The surface that this binder covered on C4-type zinc ribbon domain-containing protein is formed by two helical stretches. It is strongly acidic, with glutamates and aspartates surrounding a few nonpolar side chains and the occasional arginine. The binder was a helical miniprotein of 91 residues.

Target sequence: MAKAPASEQLRLLDLQALDSKMTQLDRRSASVAKNADIDALLEKLATADSELVTINTAVGDTQRELQRAETDVEMVQTRIDRDQKRLDSGSGSPKDLSALQSELVSLNKRRSDLEDVELEVMERLEAVRVRQADHQKSHDSLREELAALEKTRDAELAAIASERAAVAADRAELAGTFEPALLALYEKTRAQRGVGAARLFHGKSEGSGMQLSPGDLADIKKAAEDDIVFCPDSGCILVRSTEWAS

Starting binder sequence: MEEALEELLDMDLDDDMRRFRKKLIREFFDAAESAGSSDRREMKREFKKLFRRLAKETDDDSSKKDRRRRKKILERIFRAVLRLIFRSEAE

Predicted complex (target, then binder):
Amino acid sequence: MAKAPASEQLRLLDLQALDSKMTQLDRRSASVAKNADIDALLEKLATADSELVTINTAVGDTQRELQRAETDVEMVQTRIDRDQKRLDSGSGSPKDLSALQSELVSLNKRRSDLEDVELEVMERLEAVRVRQADHQKSHDSLREELAALEKTRDAELAAIASERAAVAADRAELAGTFEPALLALYEKTRAQRGVGAARLFHGKSEGSGMQLSPGDLADIKKAAEDDIVFCPDSGCILVRSTEWAS
Amino acid sequence: MEEALEELLDMDLDDDMRRFRKKLIREFFDAAESAGSSDRREMKREFKKLFRRLAKETDDDSSKKDRRRRKKILERIFRAVLRLIFRSEAE
């Protein structure tokens, strides 16, 4: 039967309180790290990224279409200028000049048709550019919202880590004041059972939350004050505090 | 509006082209005032008519080289006006 002075057994409750606090901080850290609002924003951003790629492609395609429309107008205009210059010079037969006049009528009609196409492409380009700007603005807003939530979460995680480090330092100091055999028994019990020590008060184990049977209480009454007793339910060390049997 | 105007003003233009740009901006402002608070479809139609008219005037009045430069200025102004109209439609 393992033995330690009753006063040393009572100090195990202080050690367990520190260990329980670190477990609580670890659980709180895991809960804070898992953030549903951040996950929802990441999903929205993934969708917005895909949409932006599509819109950027449409802008580029329409820009190239406009360049072609501009080039087509310029080519016809160049031909018009050349024919008009030849006509103004008056050089050539009456048949040649008549052919130039007929060609100019046709080229002017073609230029007008191509200019209508150019206008339509310009209109489409500006419509798509407005959509691109709107999507970029929405994407930037989502990114800003995500950054703000991440900053808040990271600050909370840092505060939890700082508190845990302080508790761990207190724990290391307190643990160093125990006799090695008692500390080893506590550590082994905590590793195996999840809880190393719990208060027994008014016949109730605070580790399990359950009232001990009269038989179990009678058995514990037979143990010496310096005997280490274990919870029959949880297997942790039971610390007999003031009024433990009543 | 301010970003569209800044884009137009950021062109590297000589004095003749800056005067031409100023004239075109005034023409589109005057057209907007004439349209009043008409629906945006009517505004688009009036601006397209204005573009066609100004393009033809540019072709008639200019040397070949100046015609191309003036056409580019006209196109940029027209696209800026269209952007403003489509911006208000997106609301």
């Amino acid at each position: 039967m393992a033995k330690a002075p009753a006063s040393e057994q009572l100090r195990l409750l202080d050690l367990q309180a520190l260990d329980s606090k670190m477990t609580q901080l670890d659980r709180r850290s895991a809960s804070v790290a898992k953030n549903a609002d951040i996950d929802a924003l990441l999903e929205k951003l993934a969708t917005a990224d895909s949409e932006l790629v599509t819109i950027n492609t449409a802008v580029g395609d329409t820009q190239r279409e406009l360049q072609r429309a501009e080039t087509d107008v310029e080519m016809v205009q160049t031909r018009i200028d050349r024919d008009q210059k030849r006509l103004d010079s008056g050089s050539g037969s009456p048949k040649d000049l008549s052919a130039l006049q007929s060609e100019l009528v046709s080229l002017n009609k073609r230029r007008s048709d191509l200019e209508d196409v150019e206008l339509e492409v310009m209109e489409r380009l500006e419509a798509v550019r407005v959509r691109q700007a709107d999507h970029q603005k929405s994407h930037d807003s989502l990114r800003e919202e995500l950054a703000a939530l991440e900053k808040t979460r990271d600050a909370e995680l840092a505060a939890i880590a700082s508190e845990r480090a302080a508790v761990a330092a207190d724990r290391a100091e307190l643990a160093g004041t125990f006799e090695p055999a008692l500390l080893a028994l506590y550590e082994k019990t905590r590793a195996q059972r999840g809880v190393g020590a719990a208060r027994l008060f008014h016949g109730k184990s605070e580790g399990s939350g359950m009232q001990l049977s009269p038989g179990d209480l009678a058995d514990i009454k037979k143990a010496a004050e310096d005997d280490i007793v274990f919870c029959p339910d949880s297997g942790c060390i039971l610390v007999r505090s003031t009024e433990w049997a009543s | 509006m301010e970003e569209a105007l800044e884009e137009l003003l950021d062109m590297d233009l000589d004095d003749d082209m800056r005067r031409f740009r100023k004239k075109l901006i005034r023409e589109f402002f005057d057209a907007a005032e004439s349209a009043g608070s008409s629906d945006r479809r009517e505004m688009k139609r009036e601006f397209k008519k204005l573009f066609r008219r100004l393009a033809k005037e540019t072709d008639d009045d200019s040397s070949k080289k100046d015609r191309r430069r003036r056409k580019k200025i006209l196109e940029r102004i027209f696209r800026a006006v269209l952007r403003l109209i489509f911006r208000s439609e997106a609301e």

All structures and effects on binding described here were predicted by computer, and none was measured in a laboratory. Each trial was made on, and compared with, the best design up to that point, called the template. The first template was the starting binder, which the calculation could not place on the target with confidence.

## Trial 1: K71E

The substitution K71E reversed a charge in the binder's fourth helix. With the template's position uncertain, the lysine had no known partner on the target.

The variant was predicted to bind worse and was dropped. It had no reliable placement either, so contacts could not explain the result, although trading a positive charge for a negative one would generally be a poor match for an acidic surface.

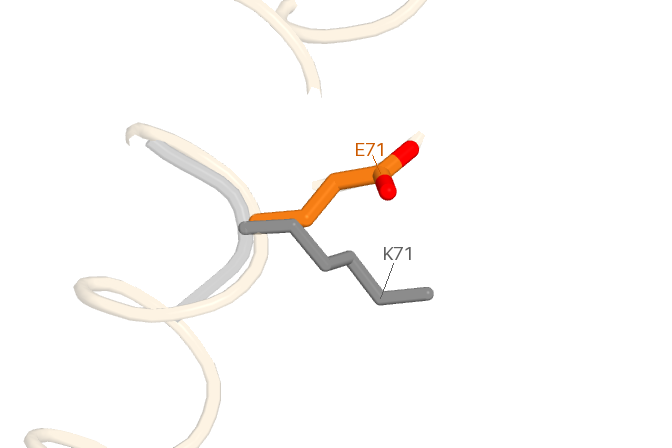
K71E, with the old binder laid onto the new pose and no target residue near enough to draw; close-ups show the old side chain in gray, the new one in orange and target residues in blue. Only one of the repeated predictions is pictured each time, with dashes for its possible hydrogen bonds; the text goes by what most predictions agree on, which may be fewer bonds.

## Trial 2: A4E

Near the start of the binder's first helix, A4E put a longer, acidic side chain in place of an alanine whose contacts could not be assigned.

The calculation disfavored the substitution, and the alanine stayed. The complex remained poorly defined, leaving it unclear whether the added charge or an effect on the binder's own fold was responsible.

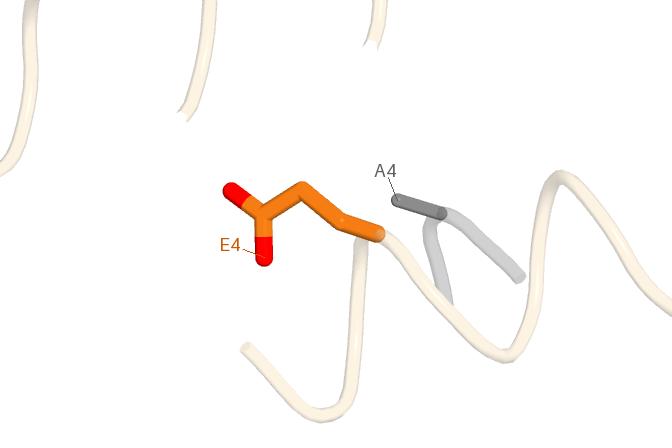
A4E, with no target residue close enough to be drawn.

## Trial 3: K48E

K48E turned a lysine of the binder's third helix into a glutamate. What the lysine touched in this template was unknown.

Predicted binding was reduced, and the template was retained. No trustworthy arrangement of the two proteins emerged. As in trial 1, a less positive binder may have been less attracted to the target, but no particular repulsion could be identified.

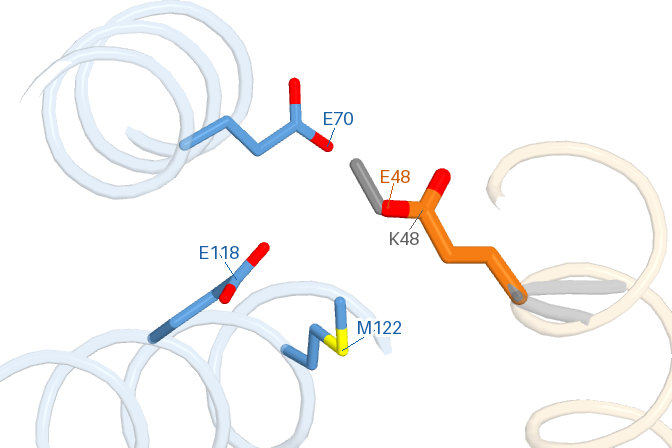
K48E, with the old binder laid onto the new pose, near target residues E70, E118 and M122.

## Trial 4: L82R

In the binder's fourth helix, L82R exchanged a nonpolar leucine, with no established target contact, for a long and positively charged arginine.

This was predicted to be harmful and was not kept. The variant's position on the target was still uncertain, so the cause was too. Extra positive charge was evidently not sufficient in itself, even against so many acidic residues.

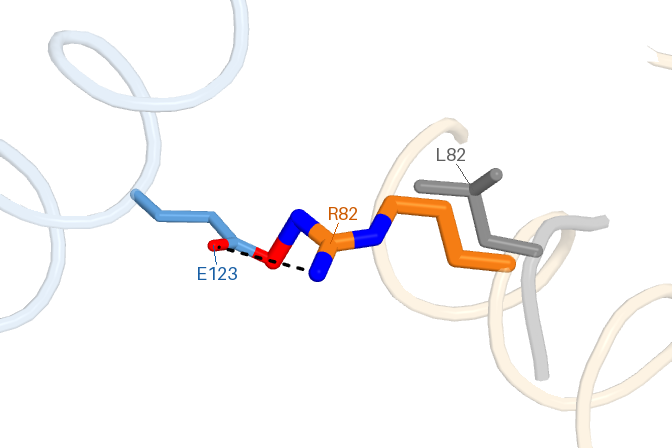
L82R, with the old binder laid onto the new pose, beside target residue E123.

## Trial 5: R52N, K72L and R79K

Three basic binder residues changed together. R52N put a short neutral amide in the third helix, while in the fourth K72L introduced a nonpolar side chain and R79K preserved the charge. None of the original residues had an identifiable partner.

The combination was predicted to destabilize the complex and was discarded. It removed two positive charges, which may have mattered, but without a dependable structure or separate variants the loss could not be assigned to any one substitution.

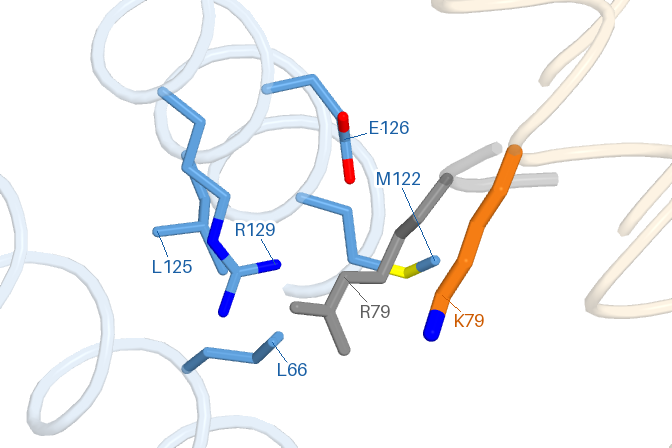
R79K, one of the three substitutions, with target residues L66, M122, L125, E126 and R129.

## Trial 6: R67M

R67M replaced an arginine in the binder's fourth helix with methionine, which is also long and flexible but carries no charge. The arginine's contacts were undetermined.

The calculation disfavored this variant, so the template stood. Methionine gave the binder no well-defined position, and there were no contacts from which to draw an explanation.

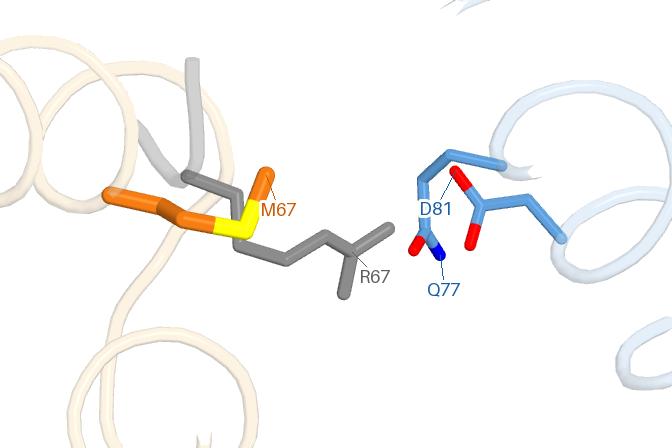
R67M with target residues Q77 and D81.

## Trial 7: K71N

Binder residue K71, still without a known partner, was changed to asparagine. K71N shortened the side chain and removed its charge while keeping it polar.

Predicted binding was reduced, and the lysine was kept. The placement was again unreliable. Since both a neutral and an acidic replacement had fared worse, the lysine's charge or reach may have been useful.

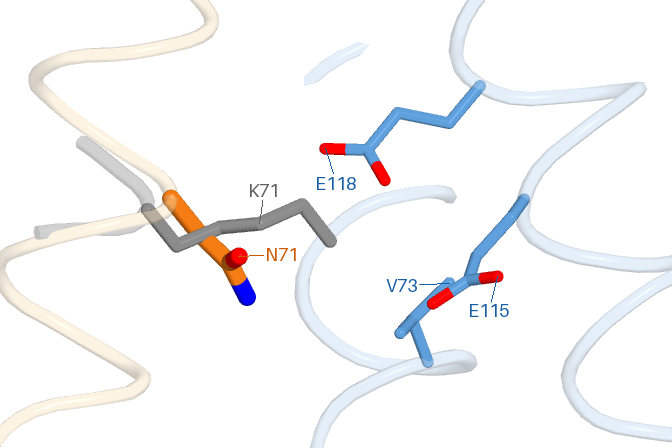
K71N with target residues V73, E115 and E118.

## Trial 8: R67I

R67I put a branched, nonpolar isoleucine at the fourth-helix position changed in trial 6. The arginine it replaced still had no assignable contacts.

This binder was predicted to bind worse and was set aside. Neither nonpolar replacement had helped this template, though the lack of a credible complex left the reason open.

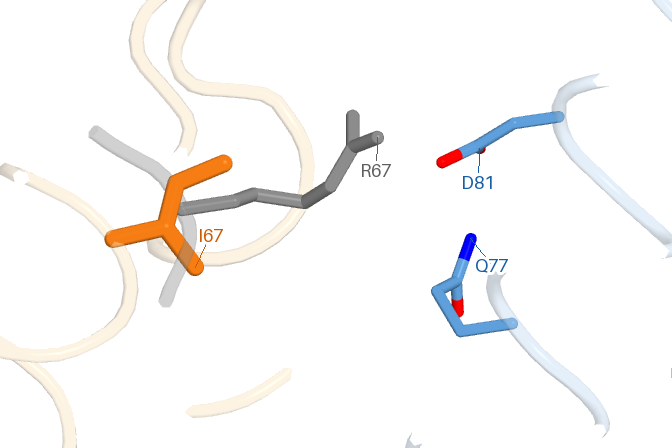
R67I with target residues Q77 and D81.

## Trial 9: L82Y

L82Y gave the binder's fourth helix a larger, aromatic side chain with a hydroxyl group, in place of the leucine whose target neighbors were unresolved.

The substitution was predicted to be harmful, and leucine remained. No contacts could be read from the uncertain structure. Tyrosine and arginine are both bulkier and more polar than leucine, so either property might have counted against them.

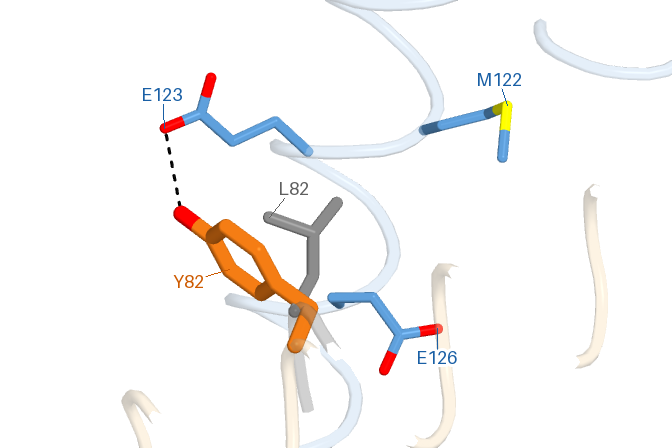
L82Y with target residues M122, E123 and E126.

## Trial 10: R52K

In the binder's third helix, R52K kept the positive charge but replaced arginine's broad guanidinium group with lysine's compact amine. The arginine had no defined contacts.

The variant was predicted to bind far better and became the template. For the first time, the binder took up a well-defined position. Its K52 formed a salt bridge with target D116, made a hydrogen bond to target S112 and lay against target L119.

Because the net charge was the same, the gain probably came from shape. A small charged tip may have fitted between the serine and the aspartate better than arginine's did, while the lysine's carbon chain covered the leucine. The whole interface came into focus at once, however, so these local contacts may have been only part of the explanation.

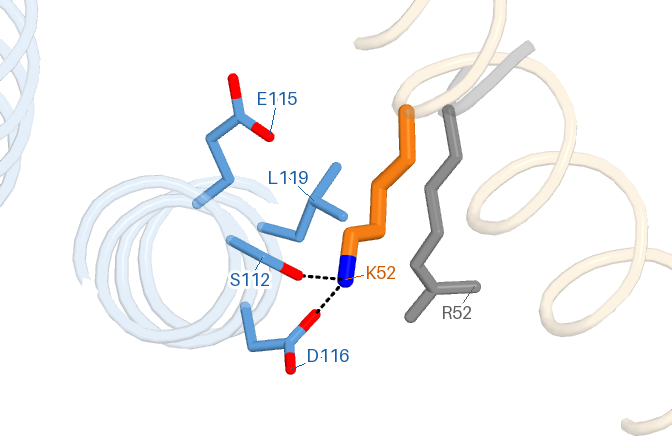
R52K with target residues S112, E115, D116 and L119.

## Trial 11: D59Y

D59Y replaced an aspartate in the binder's third helix with tyrosine. The aspartate had rested against target Q77 and formed a salt bridge with target R111, while sitting close to the like charge of target E115.

Predicted binding was improved, and the substitution joined R52K in the template. The tyrosine packed against target V73, Q77 and R111, and elsewhere binder K71 gained a salt bridge with target E118. Broader packing and relief from the repulsion with E115 seem to have outweighed the lost bridge to R111.

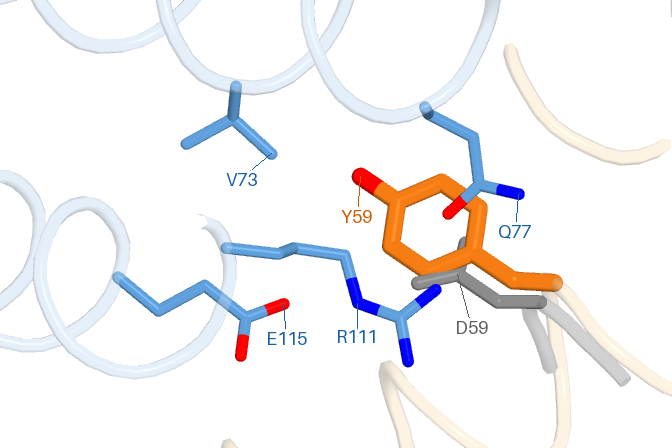
D59Y with target residues V73, Q77, R111 and E115.

## Trial 12: E75L

Binder E75, in the fourth helix, lay against target E70 and M122, with its negative charge near those of target E70 and E118. E75L replaced it with a nonpolar leucine.

The calculation strongly disfavored the substitution, which was dropped. The binder no longer had a reliable position on the target. Removing an apparent repulsion was therefore not enough, and the template's contacts did not explain so large a loss. One possibility is that a site flanked by carboxylates needed a side chain with a polar, well-hydrated end.

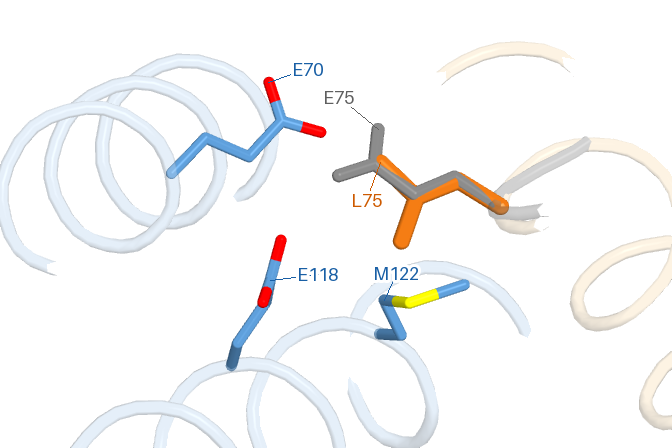
E75L with target residues E70, E118 and M122.

## Trial 13: R67A

In the current template, R67 of the binder's fourth helix formed a salt bridge with target D81. R67A cut the side chain back to a methyl group.

Predicted binding was essentially unchanged, and the template stayed as it was. The alanine made no consistent contact with the target. Binder R79 picked up packing against target L66, while binder Y59 lost its contact with target V73. The bridge to D81 thus appeared dispensable here, which also cautioned against blaming its loss for the results of trials 6 and 8, made on a different template.

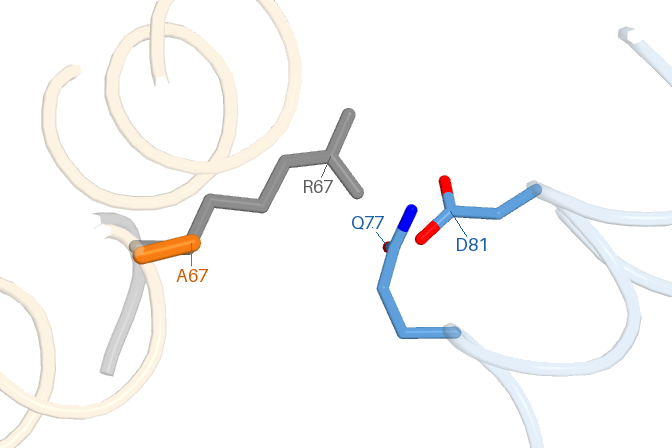
R67A with target residues Q77 and D81.

## Trial 14: E75R

E75R reversed the charge of the fourth-helix glutamate that touched target E70 and M122 and sat near the acidic groups of E70 and E118.

The substitution was predicted to be harmless but brought no clear gain, so it was not adopted. The arginine kept the packing against E70 and M122 and formed salt bridges with target E70, E74 and E118. Meanwhile, binder K71 lost its bridge to E118, binder K72 lost its bridge to E70, and Y59 no longer touched V73.

The arginine seems largely to have taken over partners that the neighboring lysines already held. With both charges tolerated and leucine disfavored, polarity appeared to matter more here than the sign of the charge.

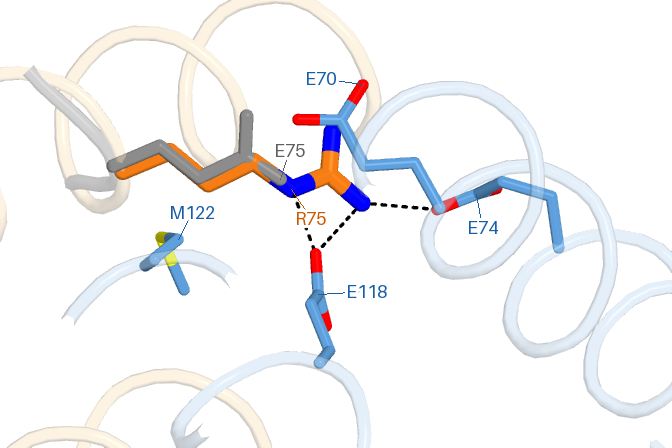
E75R with target residues E70, E74, E118 and M122.

## Trial 15: K52Y, Y59D and F78V

K52Y replaced the third-helix lysine that bonded to target S112 and D116 and packed against S112, E115 and L119. Y59D restored the original aspartate in place of the tyrosine lying on target V73, Q77 and R111. In the fourth helix, F78V shrank a phenylalanine that covered target L119 and M122.

Together they were predicted to destabilize the complex severely, and none was carried forward. The binder's placement became uncertain again. The likely cost was the loss of the lysine's polar bonds along with much of the nonpolar packing, but the shares could not be separated. Aspartate at position 59 had been compatible with a defined complex in trial 10, so that reversion alone was unlikely to explain everything.

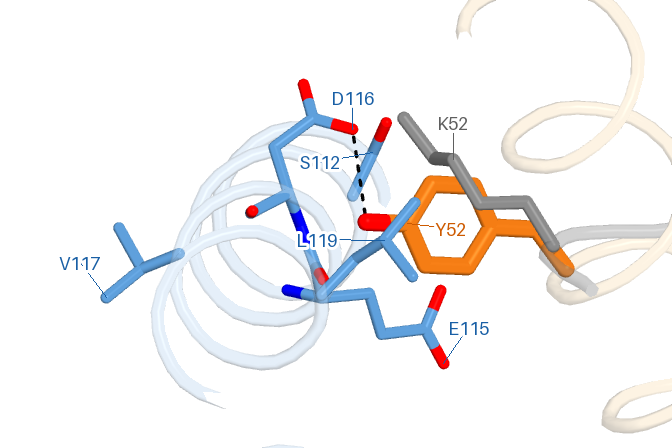
K52Y, one of the three substitutions, with target residues S112, E115, D116, V117 and L119.

## Trial 16: R79A

R79A shortened an arginine in the binder's fourth helix. It had packed against target M122 and E126 and formed a salt bridge with E126, while lying near the positive charge of target R129.

The calculation neither favored nor disfavored the variant to any clear degree, and the template was retained. The alanine still touched E126, and binder Y59 lost its contact with target V73. Giving up the bridge and the M122 contact may have been offset by relief from repulsion with R129.

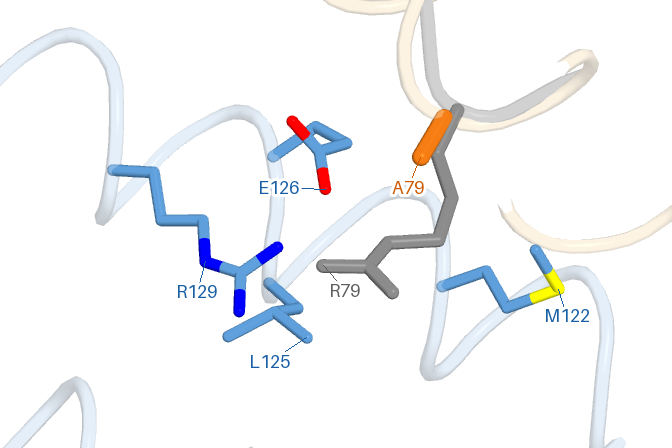
R79A with target residues M122, L125, E126 and R129.

## Trial 17: K64R

K64R exchanged one basic residue for another in the binder's fourth helix, where the lysine only grazed target T78.

This variant was predicted to bind about as well as the template, which remained in place. The arginine brushed target T78 and D81 without engaging either firmly. The position was probably too peripheral for the shape of its charged group to matter as it had at position 52.

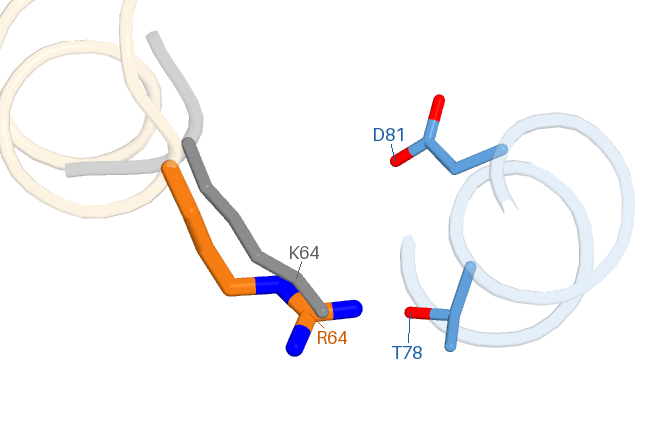
K64R with target residues T78 and D81.

## Trial 18: E75R, L82M and R87I

Three substitutions fell along the binder's fourth helix. E75R again replaced the glutamate beside target E70, E118 and M122. L82M changed a leucine that packed against target E123 and E126, and R87I removed an arginine that formed a salt bridge with target D134.

The set was predicted to be helpful, and all three entered the template. R75 bridged to E70 and E118 while packing against E70 and M122. M82 kept the leucine's partners, and I87 made only light contact with target V130. Elsewhere, binder Y59 gained a hydrogen bond to target E115 and binder R83 packed against target E126, while the Y59 contact with V73 and the K72 bridge to E70 were lost.

E75R alone had made little difference, so the gain presumably involved one or both of the other substitutions, perhaps in concert with it. A flexible methionine may have let the helix settle more comfortably, but no variant isolated that effect.

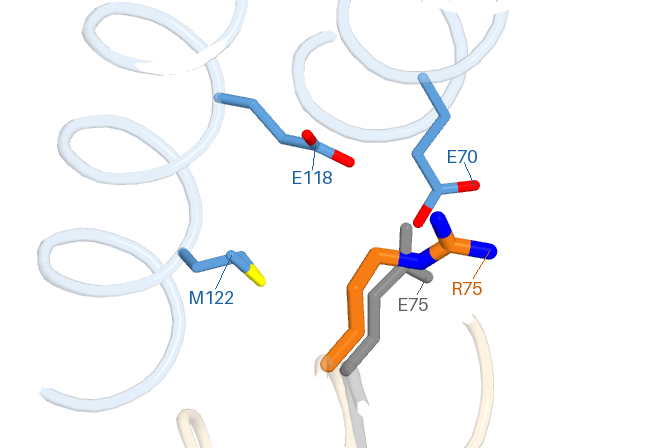
E75R, one of the three substitutions, with target residues E70, E118 and M122.

## The best design and what the target wants

The design from trial 18 was the best overall. It carried R52K, D59Y, E75R, L82M and R87I, had a confidently modelled interface, and was predicted to bind far better than the starting binder.

Final binder sequence: MEEALEELLDMDLDDDMRRFRKKLIREFFDAAESAGSSDRREMKREFKKLFKRLAKETYDDSSKKDRRRRKKILRRIFRAVMRLIFISEAE

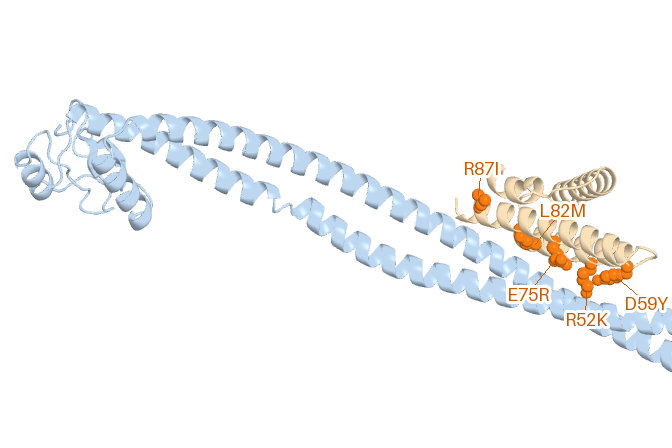
The whole final complex, with the target in pale blue, the binder in pale orange and the side chains that differ from the start as orange spheres.

The predictions favored a binder that covered the target's small nonpolar patch and surrounded it with well-placed basic residues, mostly from the third and fourth helices. Binder F51 and F78 lay over target L119 and M122, and binder F86 reached target A127 and V130. These contacts suggested keeping large nonpolar side chains there, although none was tested alone.

The clearest preference was for lysine at binder position 52, facing target S112, D116 and L119. Tyrosine was favored over aspartate at position 59, where it ended up against target Q77, R111 and E115. Position 75 accepted a long side chain of either charge, and position 82 suited leucine or methionine. Binder K44 and K48 paired with target E123, K71 with E115, R83 with E126, and E7 with R129. The bridges from binder R67 and R79 could each be removed at little predicted cost, and position 64 took either basic residue.

The substitutions to avoid, according to the calculation, were above all leucine at position 75 and the joint loss of K52, Y59 and F78. On weaker evidence from the poorly placed starting binder, it also disfavored glutamate at positions 4, 48 and 71, asparagine at 71, methionine or isoleucine at 67, and arginine or tyrosine at 82. Acidic as this surface is, the predictions favored side chains that fitted their sites over the simple addition of salt bridges.